# Mutations in a minibinder against phosphoribosylglycinamide formyltransferase

The target is phosphoribosylglycinamide formyltransferase from Bacteroidota.

Target sequence: MKKIAIFASGGGTNAEAIMNHFEQTKDVEVVLILSNRKSAYVLERAKNHGVPTYVFSKSELYDNPQTVVEVLKDYGVDFIALAGFMCLVPKAITSGWAGRIVNIHPALLPKFAGQGMYGENVHRAVVAAGESESGITIHYVNDKYDDGDIIFQARCELSPTDTPEDVATKIHTLEQKNYARVIEGLLR

Starting binder sequence: QWLQTLGEYRRMRKQARERREALQAQLQALRALVKERYAGDPARQKELEDAVDAADDEVDKMYVQ

A model of the two together, with the target as the first chain:
Amino acid sequence: MKKIAIFASGGGTNAEAIMNHFEQTKDVEVVLILSNRKSAYVLERAKNHGVPTYVFSKSELYDNPQTVVEVLKDYGVDFIALAGFMCLVPKAITSGWAGRIVNIHPALLPKFAGQGMYGENVHRAVVAAGESESGITIHYVNDKYDDGDIIFQARCELSPTDTPEDVATKIHTLEQKNYARVIEGLLR
Amino acid sequence: QWLQTLGEYRRMRKQARERREALQAQLQALRALVKERYAGDPARQKELEDAVDAADDEVDKMYVQ
Repeated sequence: MKKIAIFASGGGTNAEAIMNHFEQTKDVEVVLILSNRKSAYVLERAKNHGVPTYVFSKSELYDNPQTVVEVLKDYGVDFIALAGFMCLVPKAITSGWAGRIVNIHPALLPKFAGQGMYGENVHRAVVAAGESESGITIHYVNDKYDDGDIIFQARCELSPTDTPEDVATKIHTLEQKNYARVIEGLLR
Repeated sequence: QWLQTLGEYRRMRKQARERREALQAQLQALRALVKERYAGDPARQKELEDAVDAADDEVDKMYVQ
């Protein structure tokens, strides 16, 4: 049995897609949803799926990361997926799960990466730049030696009249189609 | 191509993560200093901790995973 933990800061649509994908599997299980925000809607999604939750503060994560490490160990976590997680993953976690942490970014990296490039900001930047395509990138969040290695990208075509909301919809479709499937492939 | 080499992409990410880590370490040190120096003034301590938390939220906008 491979055990997945998911870190999220917000609505958690990607976390829910992962929970749904592994709901009936016998060899992979989502065992824990973690968030830095007690108000994050992902926590309601976790409850609806019967998945345990853990809420931490940023000061807990950065000043006392061993607390979070022990929670992950208590749940037997083998693999970590980031799904709209806004905090920096501390070294205690990246070293403890080296090669076993992934993230999904709503752009074709390295384009639209870095400062300010999260959530809807990415889609606004893509539209403003007049891009003819967008996509998703799934990549490792590892110990510093293999950090950021790209695992998978998927693309979608953009119309010249697409709004940022239109782009977001296309990106959500790619995320729902691919993130859990790619994670499953990594765990075999 | 927007990717010139895998090495250039990894270097850019590493530098961005290092900058974010350095800023987080500074905010952690500042929060500790506020707690120590204003332990006897809870209203002032809270005001300064709220300001540090606001700065911490600005660092999240760097968004590097």

All structures and binding effects described here are predicted by computation, and none has been measured in a laboratory.

1. The first mutant is Gln28Ser + Tyr63His. Binder Gln28, in helix 1, rests against target Tyr62 and hydrogen-bonds to its backbone, while binder Tyr63, in the C-terminal loop, contacts target Met86 and Tyr118. Predicted binding is improved, and this mutant becomes the working design. His63 keeps the same partners, Ser28 hydrogen-bonds to target Asp63, and binder Arg31 gains a salt bridge to that aspartate and a contact with target Ser59. Better pairing of the target's carboxylate may explain the gain, though this comparison cannot separate the two mutations.

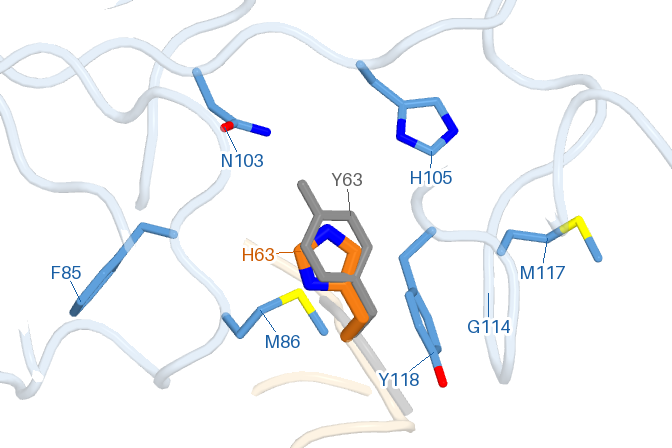
Tyr63His, with the old side chain in gray, the new one in orange and target residues, including Met86 and Tyr118, in blue. The close-ups each come from a single predicted structure, whose polar contacts are dashed; the text goes by what most predictions agree on, which may be fewer bonds.

2. Arg17Gly removes a helix 1 side chain that only grazes target Leu88, Asn142 and Asp147. Predicted affinity is much lower, and the working design is kept. The mutant cannot be placed reliably on the target. Glycine may destabilize the helix, and the loss of positive charge near Asp147 may add to the cost.

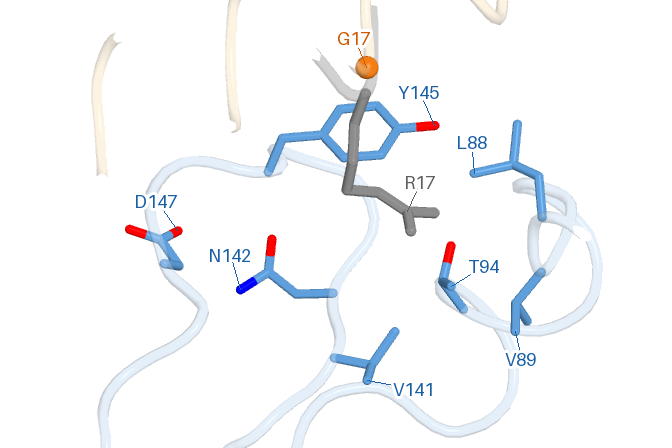
Arg17Gly, shown with target residues including Leu88, Asn142 and Asp147.

3. Arg31Tyr replaces the helix 1 arginine that touches target Ser59 and forms a salt bridge with target Asp63. The mutant is expected to be a far weaker binder and is set aside. No dependable model of the complex emerges, but a likely cause is that a neutral, rigid ring cannot stand in for a flexible cation beside a carboxylate.

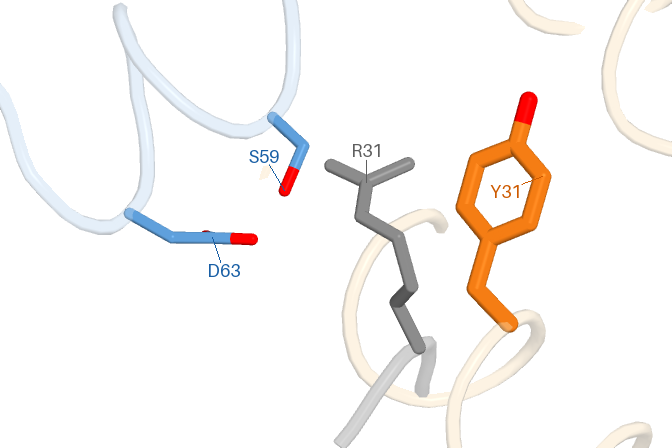
Arg31Tyr beside target Ser59 and Asp63.

4. Gln24Phe puts an aromatic ring in helix 1, where the glutamine lies against target Tyr62. The predicted effect is strongly negative, so Gln24 stays. The binder's placement becomes too uncertain for contacts to be assigned. Although aromatic rings often pack well together, this site may lack room for phenylalanine or may favor a polar amide.

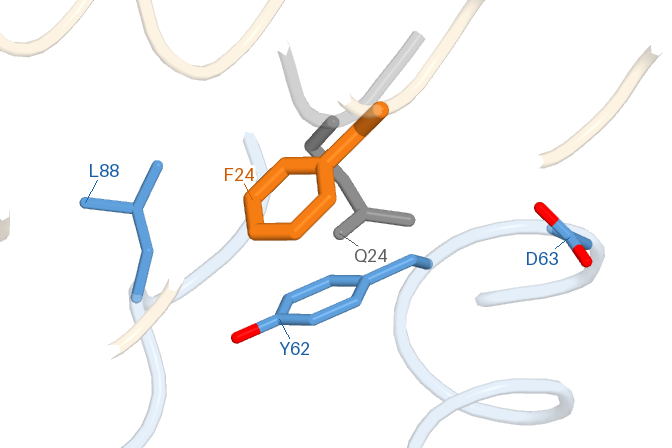
Gln24Phe with target Tyr62, Asp63 and Leu88.

5. Asp56Ser removes a negative charge from helix 2. The aspartate contacts target Lys58 and Tyr62 and makes a backbone hydrogen bond to the lysine, but has no salt bridge with it in the working design. Predicted affinity increases, and the mutation is carried forward. Ser56 keeps the interactions with Lys58 and adds a side-chain hydrogen bond, while binder Asp60 takes over the contact with Tyr62. A small hydroxyl probably serves the lysine without adding charge to an already acidic stretch of the binder.

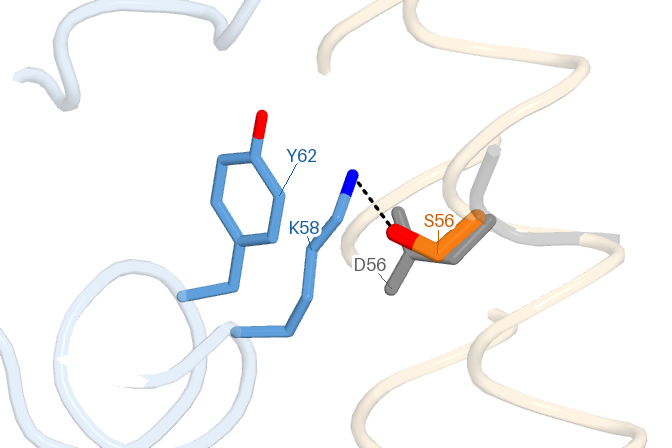
Asp56Ser next to target Lys58 and Tyr62.

6. Arg20Ala shortens a helix 1 residue that hydrogen-bonds to the backbone of target Met86 and leans on target Leu88. The mutant is expected to be a stronger binder and becomes the working design. Ala20 hardly reaches Leu88, but binder Arg13 and Arg17 now both form salt bridges with target Asp147, Arg13 leaving target Asp149 to do so. Removing a bulky side chain may let the helix settle more favorably, outweighing the lost hydrogen bond.

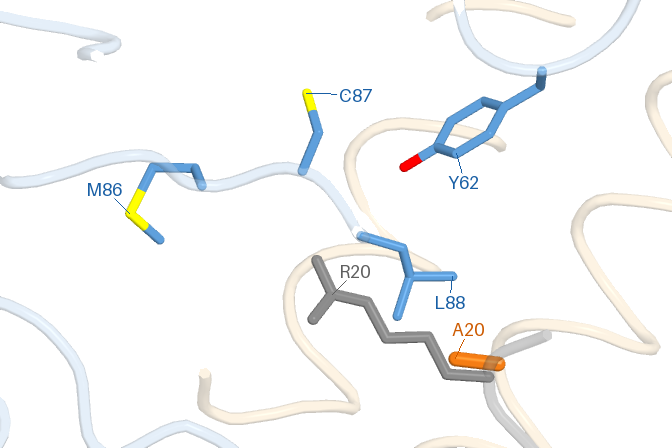
Arg20Ala with target Tyr62, Met86, Cys87 and Leu88.

7. Trp2Gln + Gln65Asn alters both ends of the binder. Trp2 has no lasting target contact, whereas Gln65 touches target Leu82 and Asn103 and hydrogen-bonds to the backbone of target Phe85 and Cys87. Predicted binding is essentially unchanged, and neither mutation is adopted. Gln2 also finds no stable partner. Asn65 retains the bonds to Phe85 and Cys87 and makes backbone hydrogen bonds to target Asn103 and His139, suggesting that the shorter amide can do much the same job.

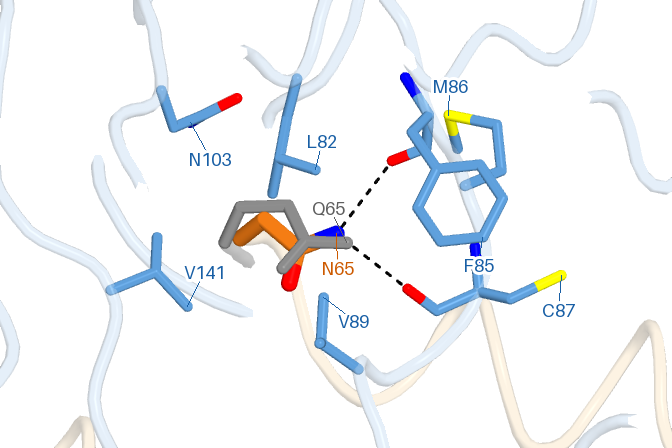
Gln65Asn among target residues including Leu82, Phe85, Cys87 and Asn103.

8. Arg13Asn replaces a helix 1 arginine that lies along target Asp147 and Gly148 and pairs with the aspartate's charge. Predicted binding is reduced, and Arg13 is retained. Asn13 makes no consistent contact, and binder Gln65 loses its packing against target Leu82 and Asn103. Asparagine appears to lack both the reach and the charge that suit this acidic loop.

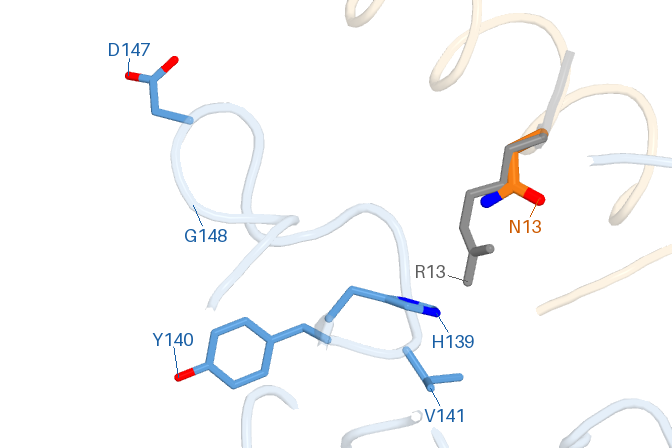
Arg13Asn with target His139, Tyr140, Val141, Asp147 and Gly148.

9. Arg13Gln + Ser28Asn changes two helix 1 residues: the arginine salt-bridged to target Asp147 and the serine hydrogen-bonded to target Asp63. Predicted affinity decreases sharply, and the working design stands. Gln13 merely brushes target Gly114, while Asn28 touches target Tyr62 and Asp63 without the hydrogen bond. The salt bridge from binder Glu21 to target Lys91 also disappears. Losing polar anchors at separate points along the helix may explain the size of the drop, but each mutation's share is unknown.

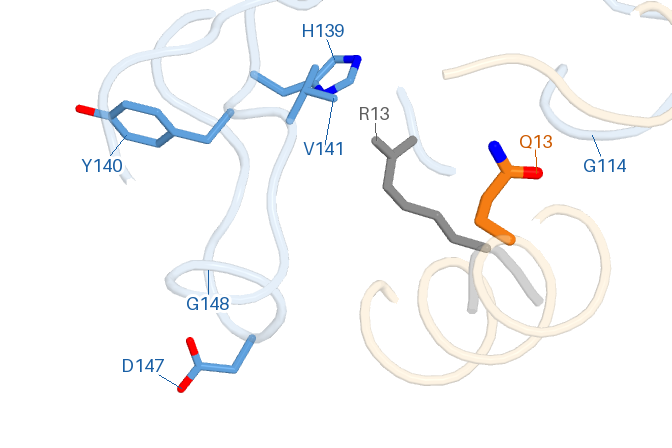
Arg13Gln, shown with target residues including Gly114, Asp147 and Gly148.

10. Arg31Leu places an aliphatic side chain in helix 1, where the arginine contacts target Lys58 and Ser59 and forms its salt bridge with target Asp63. The predicted effect is negative, and the mutation is dropped. Leu31 only skims Ser59, and farther along the helix both Arg13 and Arg17 lose their salt bridges to target Asp147. Since tyrosine also fares poorly here, the position probably depends on arginine's charge and length.

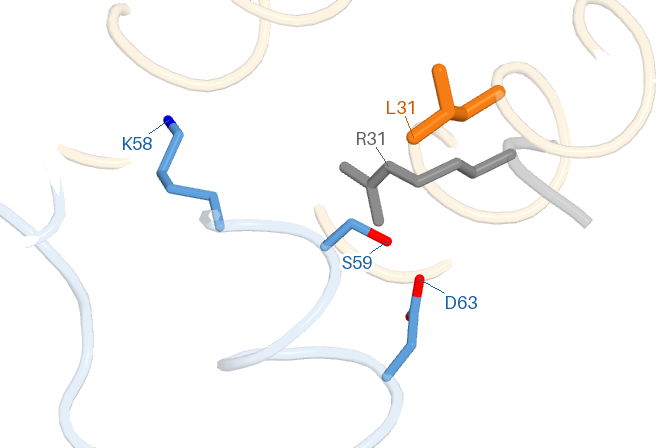
Arg31Leu near target Lys58, Ser59 and Asp63.

11. Ser56Glu puts a longer, acidic residue in place of the helix 2 serine that touches and hydrogen-bonds to target Lys58. Predicted affinity is lower, so Ser56 remains. Glu56 does not pair with the lysine, and instead lies against target Tyr62 with its charge close to target Asp63. Repulsion between the carboxylates is a plausible cause, and serine is now favored over both acidic residues at this position.

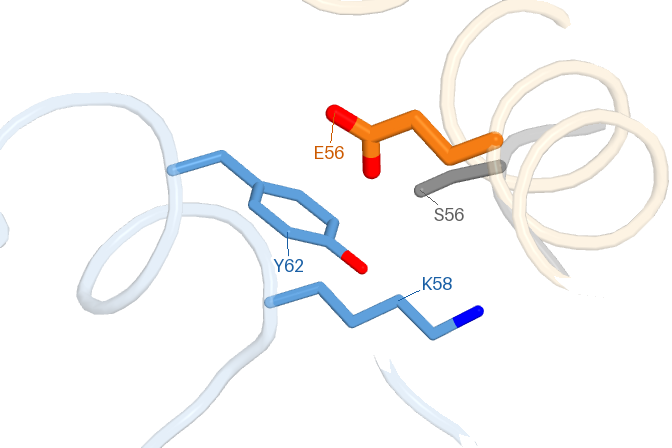
Ser56Glu with target Lys58 and Tyr62.

12. Tyr9Trp enlarges the helix 1 aromatic residue that covers target Leu109, Pro110 and Ala113. Predicted affinity is about the same, and the working design keeps Tyr9. Trp9 covers the same patch. Elsewhere, binder Arg10 gains hydrogen bonds to the backbone of target Tyr145 and Asp147, while binder Arg17 loses its salt bridge. The patch seems to accept either ring, with the surrounding changes roughly cancelling.

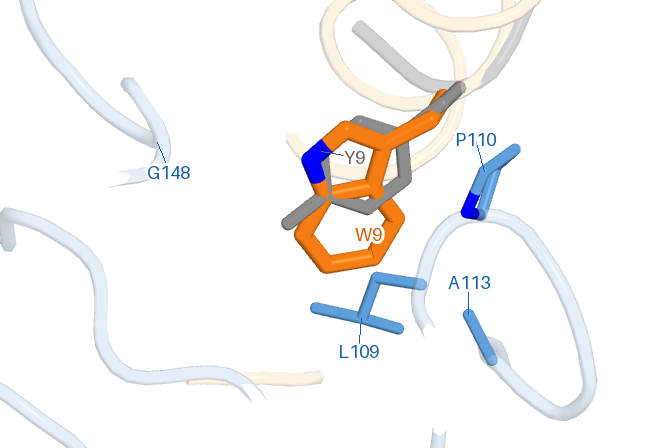
Tyr9Trp with target Leu109, Pro110, Ala113 and Gly148.

13. Tyr9Trp + Val64Ile combines the same exchange over target Leu109, Pro110 and Ala113 with a change in the C-terminal loop, where Val64 touches target Met117. The predicted effect is neutral, and neither mutation is kept. Trp9 now also reaches target His139 and Gly148, and Ile64 shifts to target Gly114, but binder Ser56 loses its hydrogen bond to target Lys58. The extra nonpolar bulk apparently rearranges contacts without a net benefit.

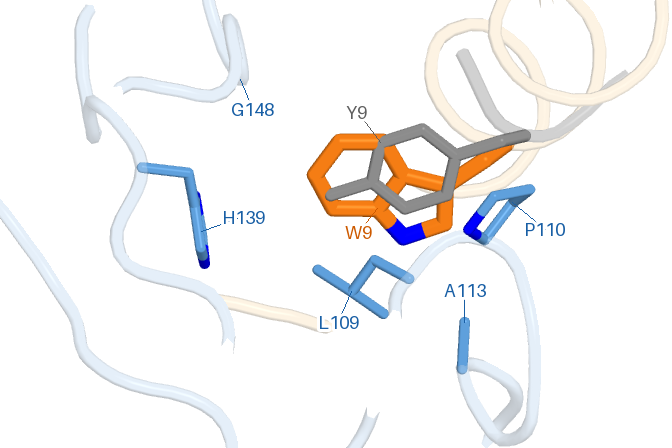
Tyr9Trp in the double mutant, with target Leu109, Pro110, Ala113, His139 and Gly148.

14. Arg17Lys + Asp60Ile changes one residue in each helix. Arg17 forms a salt bridge with target Asp147, while Asp60 forms one with target Lys58, hydrogen-bonds to target Tyr62 and touches target Cys87. Predicted binding is greatly reduced, and both mutations are discarded. Lys17 bonds instead to the backbone of target Asn142, Ile60 settles against target Met86, Cys87 and Leu88, and binder Glu21 comes near the like charge of target Asp143. The new nonpolar contacts probably cannot repay the lost charge pairs, although neither mutation can be blamed individually.

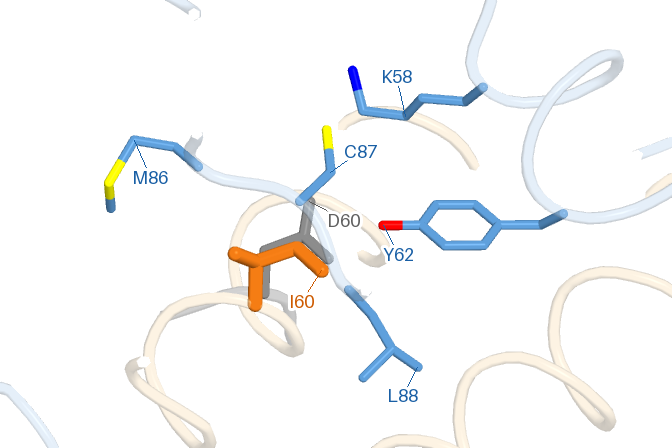
Asp60Ile among target Lys58, Tyr62, Met86, Cys87 and Leu88.

15. His63Tyr restores the starting residue in the C-terminal loop, where the histidine now contacts target Cys87 and Leu88. Predicted binding is effectively unchanged, and His63 stays. Tyr63 has no persistent partner, while binder Val64 gains a contact with target Tyr118. This tolerance hints that Gln28Ser matters more in the first mutant, though the surrounding sequence differs between the two comparisons.

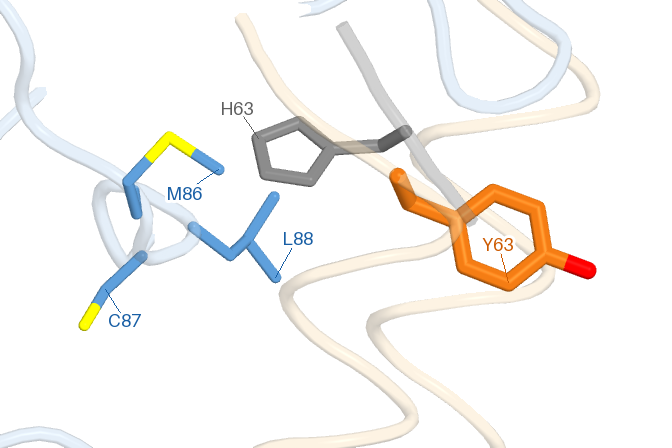
His63Tyr with target Met86, Cys87 and Leu88.

16. Ala20Leu adds nonpolar bulk to helix 1, where alanine makes only glancing contact with target Leu88. The mutant is expected to be a weaker binder and is not taken forward. Leu20 engages Leu88 no more closely, and binder Glu21 loses its salt bridge to target Lys91. Binder Tyr9 also loses target Ala113, and binder Ser56 its hydrogen bond to target Lys58. Like arginine, leucine may be large enough to disturb how the helix sits.

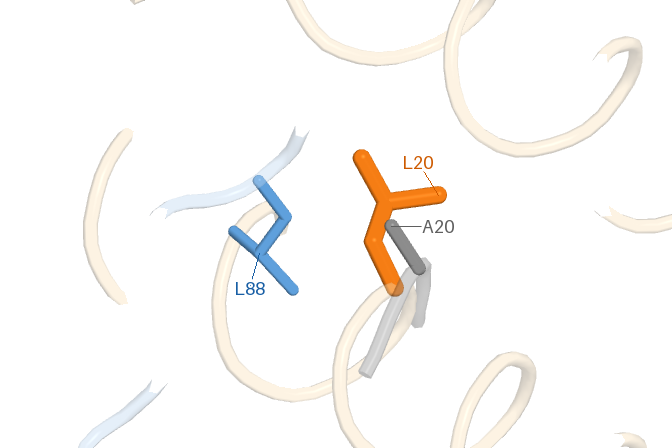
Ala20Leu beside target Leu88.

17. Asp57Ala removes a helix 2 carboxylate that forms salt bridges with target Arg37 and Lys58. Predicted affinity decreases, and Asp57 is retained. Ala57 scarcely meets Lys58, and binder Asp53 and Ser56 lose their hold on that lysine too. The aspartate probably both complements this basic patch and helps position the lysine for its other partners.

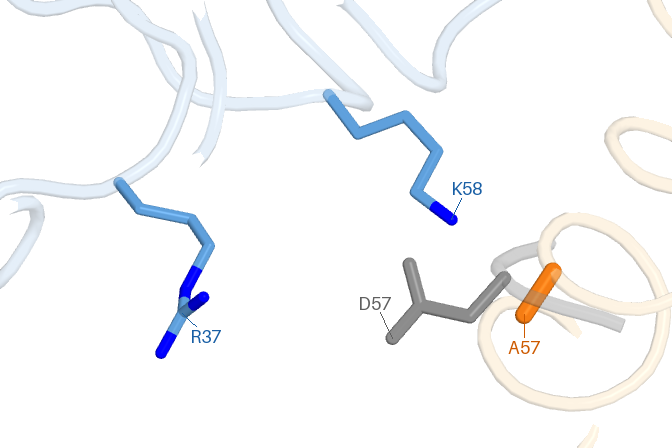
Asp57Ala with target Arg37 and Lys58.

18. Trp2Val + Lys35Thr replaces the tryptophan in the N-terminal loop, which has no stable target contact, and a helix 1 lysine that hydrogen-bonds to target Ser59. Predicted affinity stays about level, so the working design is kept. Neither new residue engages the target consistently, and binder Leu6 gains a contact with target Pro110. Both the tryptophan and the lysine's hydrogen bond appear dispensable.

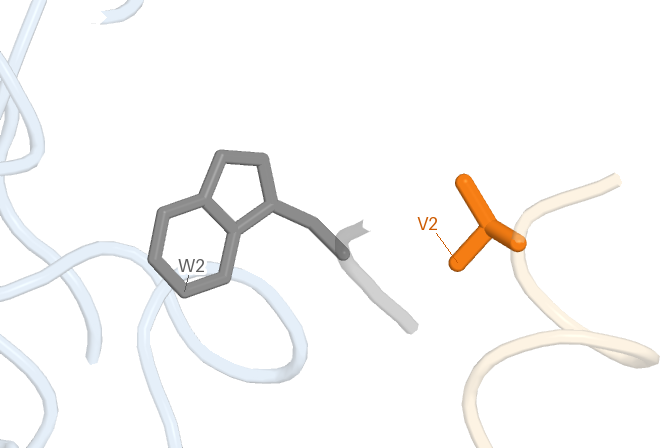
Trp2Val, with the earlier binder superimposed on the new pose and no target residue near enough to draw.

The best design overall is mutant 6, which carries Arg20Ala + Gln28Ser + Asp56Ser + Tyr63His. Its predicted binding is greatly improved over the starting design, and its interface is modelled with confidence.

Final binder sequence: QWLQTLGEYRRMRKQARERAEALQAQLSALRALVKERYAGDPARQKELEDAVDAASDEVDKMHVQ

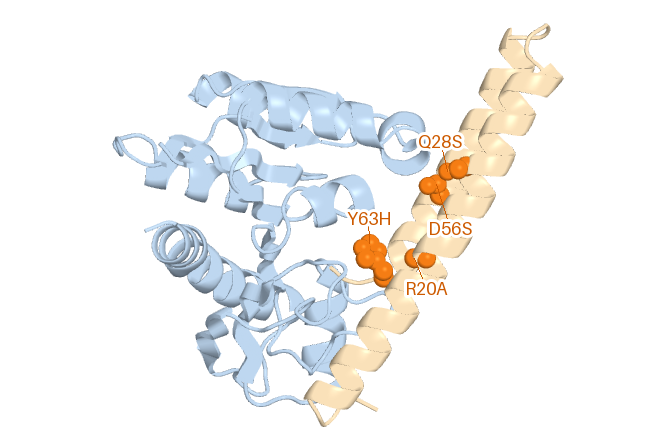
The whole final complex, with the target in pale blue, the binder in pale orange and the side chains that differ from the start as orange spheres.

The predictions favor a binder that matches the target's separate charged patches. On helix 1, this means arginines at 13 and 17 facing target Asp147, and arginine at 31 with serine at 28 facing target Asp63. On helix 2, it means aspartate at 57 for target Arg37 and Lys58, a small neutral hydroxyl at 56, and probably aspartate at 60. The evidence for positions 28 and 60 comes only from double mutants.

Between the charged sites, the predictions favor a small residue at binder position 20 and glutamine over phenylalanine at 24. Either tyrosine or tryptophan at 9 covers the patch around target Pro110, and either amide at 65 bonds to the target backbone at Phe85 and Cys87. Binder positions 2, 35, 63 and 64 tolerate the substitutions tried. The changes to avoid, as judged by predicted binding, are removing the anchoring charges, placing glycine at 17, putting an acid at 56, and adding hydrophobic bulk at 20 or 24.